# Minibinder variants against a bacterial gamma-glutamylcyclotransferase

Target, bacterial gamma-glutamylcyclotransferase: MAAHLFVYGSLRDPAVQRGLFGRAVEGTPDALPGYRLGEVTITDAAAIAASGTAGHRILRRSDEPQARVEGLVLHLTDAELATADDYEVDDYARIAVTLESGNEAFVYAAAGETH

Starting binder: SQEEYLQRVINALMEKAEPSVQKYLNAPGASDDLKEIVLLHYALMRLMLSQAMDSLIRKGKSTEEIVRSLEEKAERIMARQEATFRSLREAELQ

In silico complex, binder last:
Amino acid sequence: MAAHLFVYGSLRDPAVQRGLFGRAVEGTPDALPGYRLGEVTITDAAAIAASGTAGHRILRRSDEPQARVEGLVLHLTDAELATADDYEVDDYARIAVTLESGNEAFVYAAAGETH
Amino acid sequence: SQEEYLQRVINALMEKAEPSVQKYLNAPGASDDLKEIVLLHYALMRLMLSQAMDSLIRKGKSTEEIVRSLEEKAERIMARQEATFRSLREAELQ
Repeated sequence: MAAHLFVYGSLRDPAVQRGLFGRAVEGTPDALPGYRLGEVTITDAAAIAASGTAGHRILRRSDEPQARVEGLVLHLTDAELATADDYEVDDYARIAVTLESGNEAFVYAAAGETH
Repeated sequence: SQEEYLQRVINALMEKAEPSVQKYLNAPGASDDLKEIVLLHYALMRLMLSQAMDSLIRKGKSTEEIVRSLEEKAERIMARQEATFRSLREAELQ
């Protein structure tokens, strides 16, 4: 059984895909309307420099008419989706969405953004 | 410090994954592609555990809760890793 996963972060990277899934996954470009990407902003510049990673992308609901997030749709097996859940799980929940193309897919969003 | 201790826990968990990594790196006739995937997964495992640690610290979890969560996550990662590596190895022996 196959699953459609819309990815907008590091899961787009073929090296990440090969490490997690054992294969690079060809993605189909698409977009998620009604959302925008926000970063977790560290308000202290010293803390940002010390973290070693600039912010995490956070998917946020937006009422702006043109709000959208661009990304890729990956076609994964159920086992691959479970692996992706382990990769994303601590800060995100997987939710079902309808993409700009009309395709239905899952996406990872912060728990507060699931509805 | 809590963070220094948790880094040592992550290092210990990474060491638990090393036998499986070495098994597939040293497998007779293992392709360069298989070896690269094994090494990429090993590097990703450390990243995943570090990100989980950071998230749980931010949520104010106790050290005991964080260790337990990291141990459980590492076990899941290693189990899925072994299944993936076995499948890839079997495919290249076809």

All structures and effects on binding described here were predicted by computer, not measured in a laboratory.

## Helix 2 and its neighbours

Round 1 placed glutamate in place of Gln22 in binder helix 1 and arginine in place of Gln51 in helix 2. Gln22 had no lasting target contact, and Gln51 grazed target His56. Modeling suggested that the binder gained affinity, and this variant became the reference, the best design so far. Arg51 hydrogen-bonded to the backbone of target Tyr87, while Glu22 stayed uninvolved. Binder Leu40 also settled against target Ala15, and binder Lys59 lost its salt bridge to target Asp91. Arginine's reach may have helped, although neither change was tested alone.

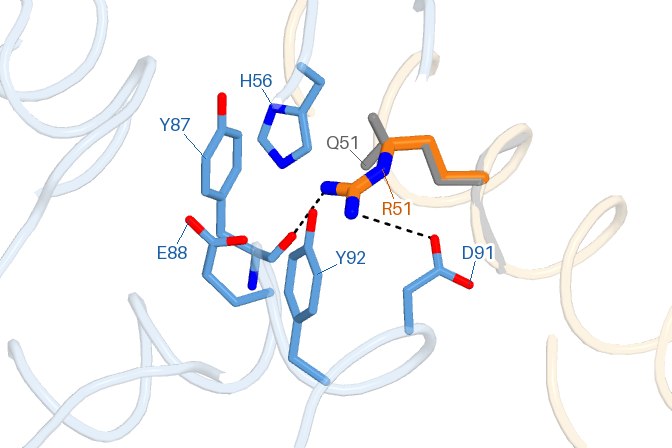
Arginine (orange) in place of Gln51 (gray), with target residues in blue, including His56 and Tyr87. Only one of the repeated predictions is pictured each time, with dashes for its possible hydrogen bonds; the description keeps to bonds found in a majority of the models.

Round 2 introduced glutamate in place of Asp33, arginine in place of Glu36 and phenylalanine in place of Leu40, all in helix 2. Both original acids formed salt bridges with target Arg18, and Leu40 lay against target Ala15. Predicted binding was sharply reduced, and no reliable complex emerged. Arg36 may have been repelled by Arg18, though the other changes could have contributed.

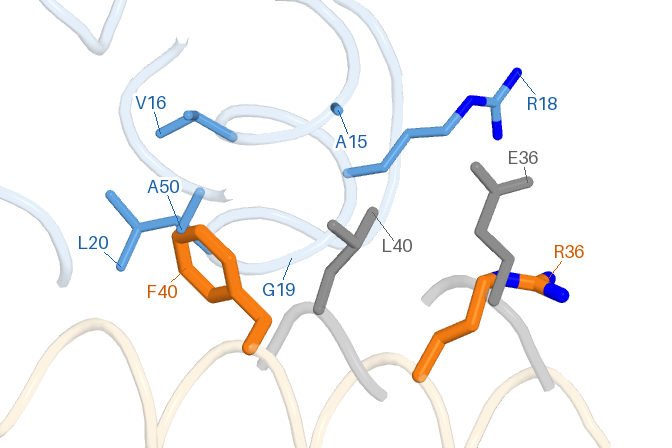
Phenylalanine in place of Leu40 and arginine in place of Glu36, near target Ala15 and Arg18.

Round 3 combined arginine in place of Ile37, glutamate in place of Leu44 and, in helix 3, histidine in place of Arg76. On the target, Ile37 had rested on Arg18 and Gly22, Leu44 had covered Val16, Gly19 and Leu20, and Arg76 had paired with Asp86. Interaction was predicted to be strongly disfavoured, with the binder's position uncertain. Burying charge against a nonpolar patch and removing an ion pair were both plausible costs.

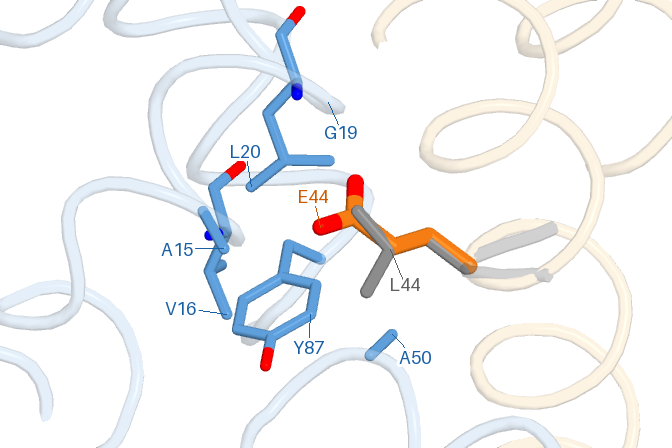
Glutamate in place of Leu44, near target Val16, Gly19 and Leu20.

Round 4 used alanine in place of Ile37, which contacted target Arg18 and Gly22, and histidine in place of Arg51, which bonded to the target's Tyr87 backbone. Carrying both, the binder was predicted to be much weaker than the reference and could not be placed reliably. The shorter side chains may have fallen short of their partners.

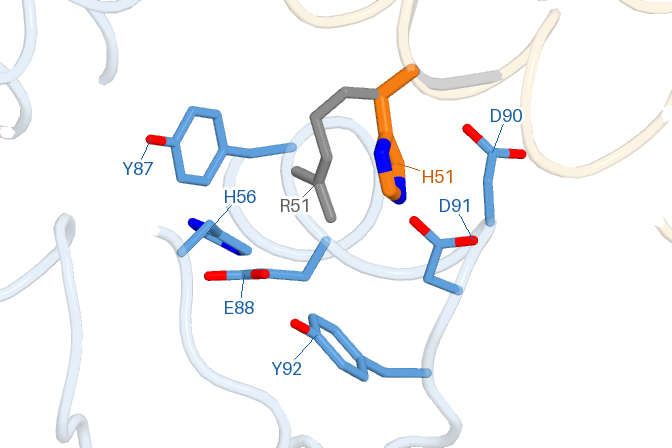
Histidine in place of Arg51, near target Tyr87 and Glu88.

Round 5 made a single change, aspartate in place of Leu40, the residue lying on target Ala15. Modeling indicated a loss of affinity. Asp40 formed a salt bridge with target Arg18, but binder Asp33 lost its own. The new acid apparently just displaced an existing partner, while giving up a nonpolar contact.

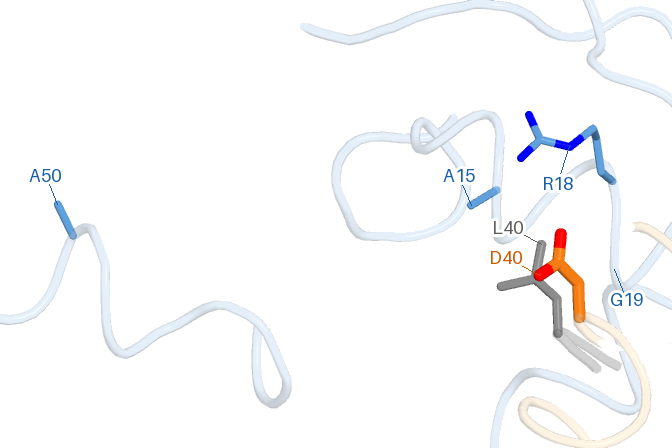
Aspartate in place of Leu40, near target Ala15 and Arg18.

## The middle of helix 2 and helix 3

Round 6 tested phenylalanine in place of Leu47, which touched target Ala47, and leucine in place of Arg76, the partner of target Asp86. Binding was reduced, in the prediction. Phe47 reached target Tyr87 as well as Ala47, but Leu76 only brushed Asp86, and binder Met48 lost contact with target Leu20. The added aromatic packing seemingly did not offset these losses.

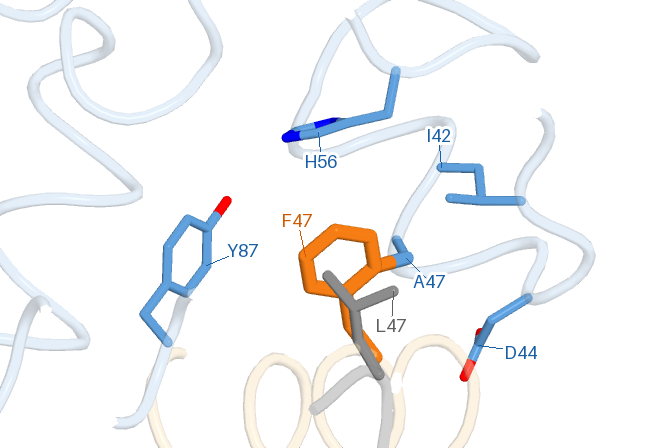
Phenylalanine in place of Leu47, near target Ala47 and Tyr87.

Round 7 brought aspartate in place of Glu36 and phenylalanine in place of both Leu44 and Ser50. These residues had respectively paired with target Arg18, covered the target's Val16–Leu20 patch and hydrogen-bonded to target Asp44. Under this variant, interaction was expected to be heavily disfavoured, and no dependable arrangement was found. The rings may have crowded the interface, and the shorter acid may have missed Arg18.

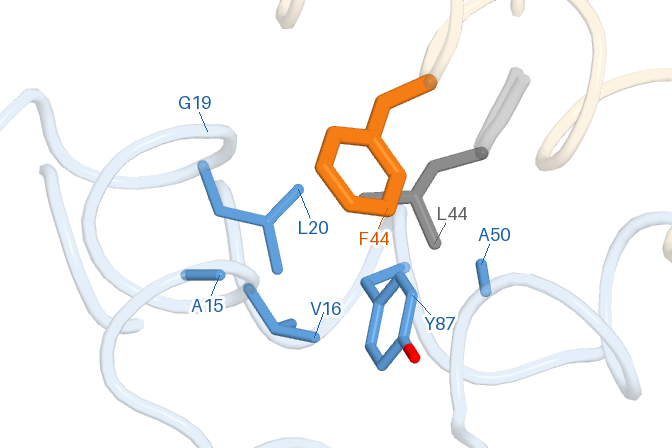
Phenylalanine in place of Leu44, near target Val16, Gly19 and Leu20.

Round 8 set tyrosine in place of Arg51, aspartate in place of Lys59 and glutamate in place of Lys73 in helix 3. The originals hydrogen-bonded to the target backbone at Tyr87, Asp90 and Asp86 respectively, and Lys73 also formed a salt bridge with Asp90. The variant was probably a far weaker binder, as the model could not settle its position. Removing positive charges and adding negative ones likely clashed with this acidic stretch.

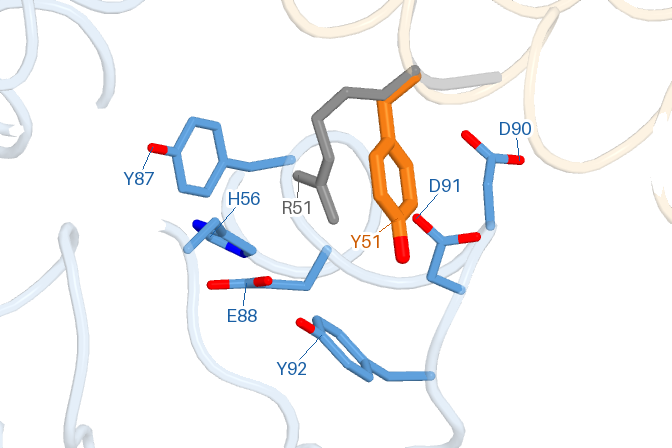
Tyrosine in place of Arg51, near target Tyr87, Asp90 and Asp91.

## Positions facing target Gly19 and Tyr87

Round 9 tried only serine in place of His41, a helix 2 residue that leaned on target Gly19. Modeling pointed to a gain in affinity, and the variant became the reference. Ser41 hydrogen-bonded to the Gly19 backbone. Glycine leaves its backbone exposed, so a small hydroxyl side chain probably fitted there better than a ring.

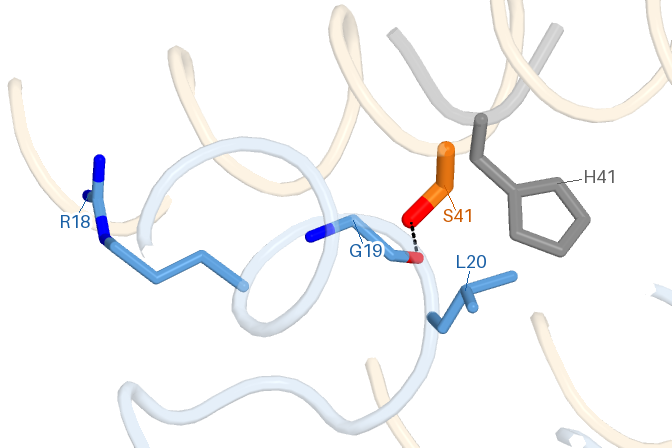
Serine in place of His41, beside target Gly19.

Round 10 joined tyrosine in place of Ser41, isoleucine in place of Arg51 and methionine in place of Arg80 in helix 3. The first two had bonded to the target backbone at Gly19 and Tyr87, while Arg80 had contacted target Ala82 and Thr83 and paired with Asp86. Predicted binding fell steeply, leaving no credible complex. Isoleucine and methionine could not supply arginine's polar contacts, and tyrosine was perhaps too large beside Gly19.

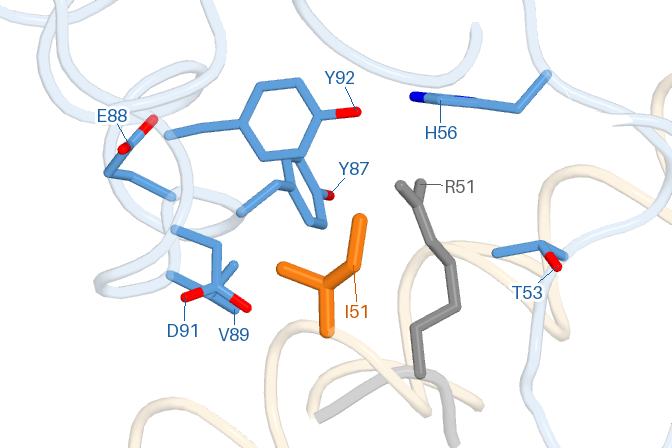
Isoleucine in place of Arg51, near target Tyr87 and Glu88.

## The periphery and centre of the interface

Round 11 placed arginine in place of Glu3 in helix 1, with arginine in place of Tyr42 and glutamate in place of Arg46 in helix 2. None of the originals touched the target consistently. Interaction was predicted to be favoured, and the variant became the reference. Arg3 skimmed target Ser51, and the other two stayed clear. Binder Lys59 showed its intermittent hydrogen bond to the target's Asp90 backbone. These marginal contacts did not readily explain the gain.

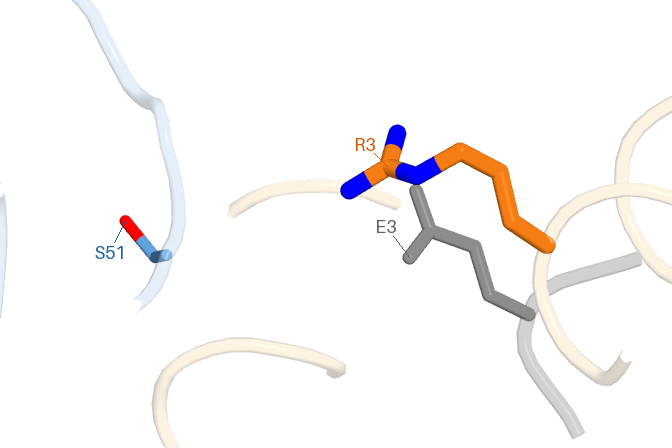
Arginine in place of Glu3, near target Ser51.

Round 12 introduced tyrosine in place of Glu36, phenylalanine in place of Met48 and asparagine in place of Arg80. Glu36 and Arg80 had paired with target Arg18 and Asp86, while Met48 nestled against target Leu20, Asp86 and Tyr87. Carrying these changes, the binder was expected to be much weaker, and its placement was unresolved. Lost charge pairing could account for this, as could a rigid ring replacing flexible methionine.

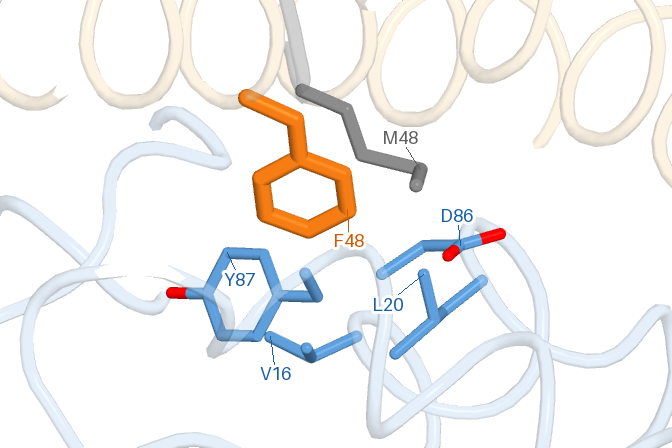
Phenylalanine in place of Met48, near target Leu20, Asp86 and Tyr87.

Round 13 used tyrosine in place of Leu40, arginine in place of Leu44 and lysine in place of Arg51. The leucines had covered the target's nonpolar surface from Ala15 to Leu20, and Arg51 had bonded to its Tyr87 backbone. Modeling suggested a large loss of affinity, without a trustworthy structure. As in round 3, a charge at position 44 was a likely but unisolated cause.

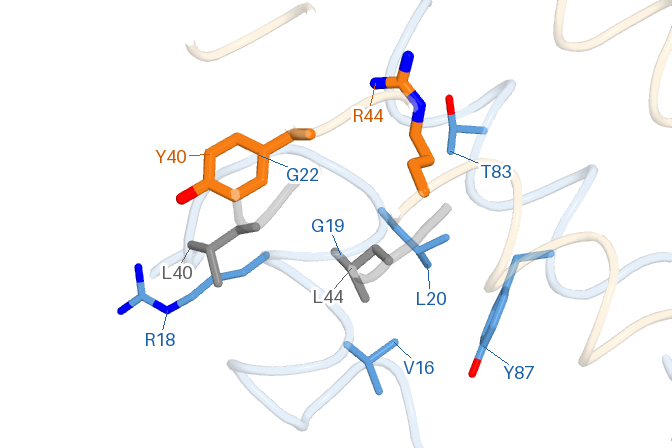
Arginine in place of Leu44 and tyrosine in place of Leu40, near target Val16, Gly19 and Leu20.

## Contacts around target Asp91 and Arg18

Round 14 tested threonine in place of Ser55, a helix 2 residue hydrogen-bonded to target Asp91. Predicted binding was essentially unchanged, and the reference was kept. Thr55 only lightly touched target Asp90 and Asp91, suggesting that the serine's bond contributed little.

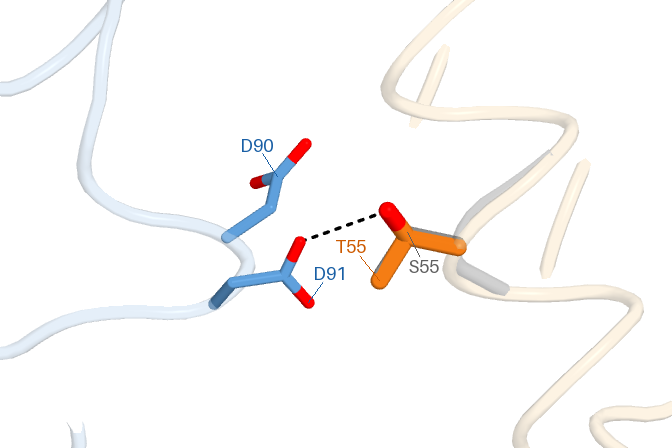
Threonine in place of Ser55, near target Asp90 and Asp91.

Round 15 paired arginine in place of Ile37, which sat on target Arg18 and Gly22, with leucine in place of Arg80, a partner of target Asp86. The model strongly disfavoured the interaction and gave no firm binding orientation. Arg37 would have brought like charges together, while Leu80 could not form a salt bridge.

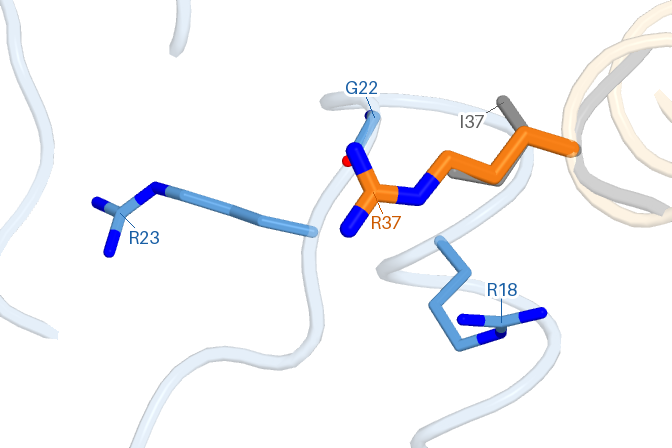
Arginine in place of Ile37, near target Arg18, Gly22 and Arg23.

Round 16 combined arginine in place of Ile37, isoleucine in place of Leu40 and glutamine in place of Arg76. The originals had contacted target Arg18 and Gly22, Ala15, and Asp86 respectively. This variant was predicted to bind far more weakly than the reference and yielded no convincing complex. Repulsion from Arg18 was again plausible, but Arg37 was never tested apart from a lost Asp86 partner.

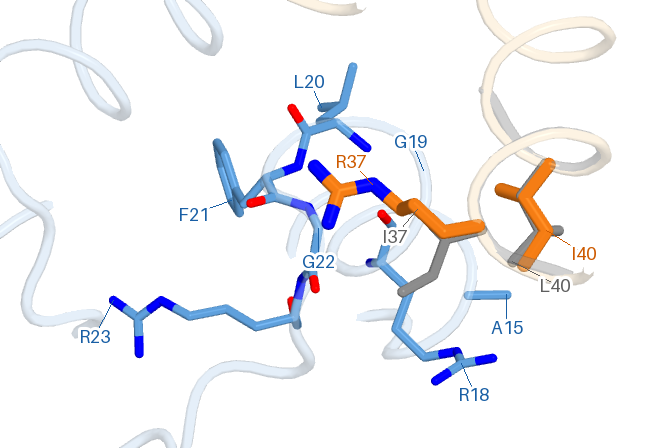
Arginine in place of Ile37 and isoleucine in place of Leu40, near target Ala15, Arg18 and Gly22.

## The complete interface

The best design was the round 11 variant, carrying Arg3, Glu22, Ser41, Arg42, Glu46 and Arg51. It was predicted to bind far better than the starting binder, with a confidently modelled interface.

Best design: SQREYLQRVINALMEKAEPSVEKYLNAPGASDDLKEIVLLSRALMELMLSRAMDSLIRKGKSTEEIVRSLEEKAERIMARQEATFRSLREAELQ

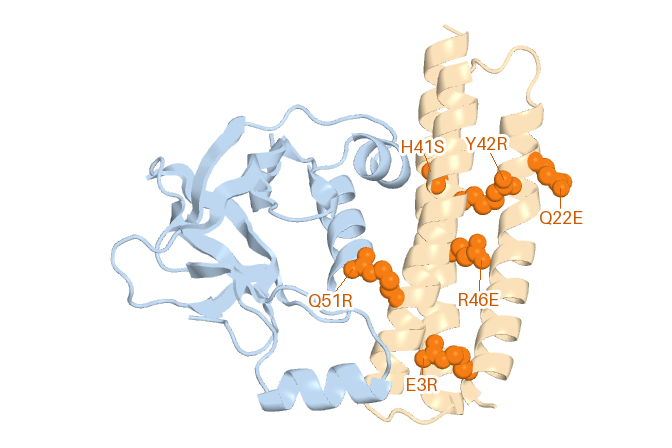
The final complex, with the target pale blue, the binder pale orange and the changed side chains as orange spheres.

The predictions favoured a nonpolar centre flanked by complementary charges. Binder Ile37, Leu40, Leu44 and Met48 covered the target from Ala15 to Gly22 and at Tyr87, with a small hydrogen-bonding residue, Ser41, facing Gly19. On one flank, binder Asp33 and Glu36 paired with target Arg18. On the other, binder Arg58, Lys73, Arg76 and Arg80 paired with target Asp86, Asp90 and Asp91, while binder Arg51 and Lys59 bonded to the nearby backbone. Position 55 accepted serine or threonine.

The predictions argued against charges or bulky rings at positions 37, 40 and 44, positive charge near target Arg18, and loss of the basic residues facing the acidic stretch. Most of these cautions came from combined changes, and only the cost of aspartate at position 40 and the benefit of serine at position 41 were isolated.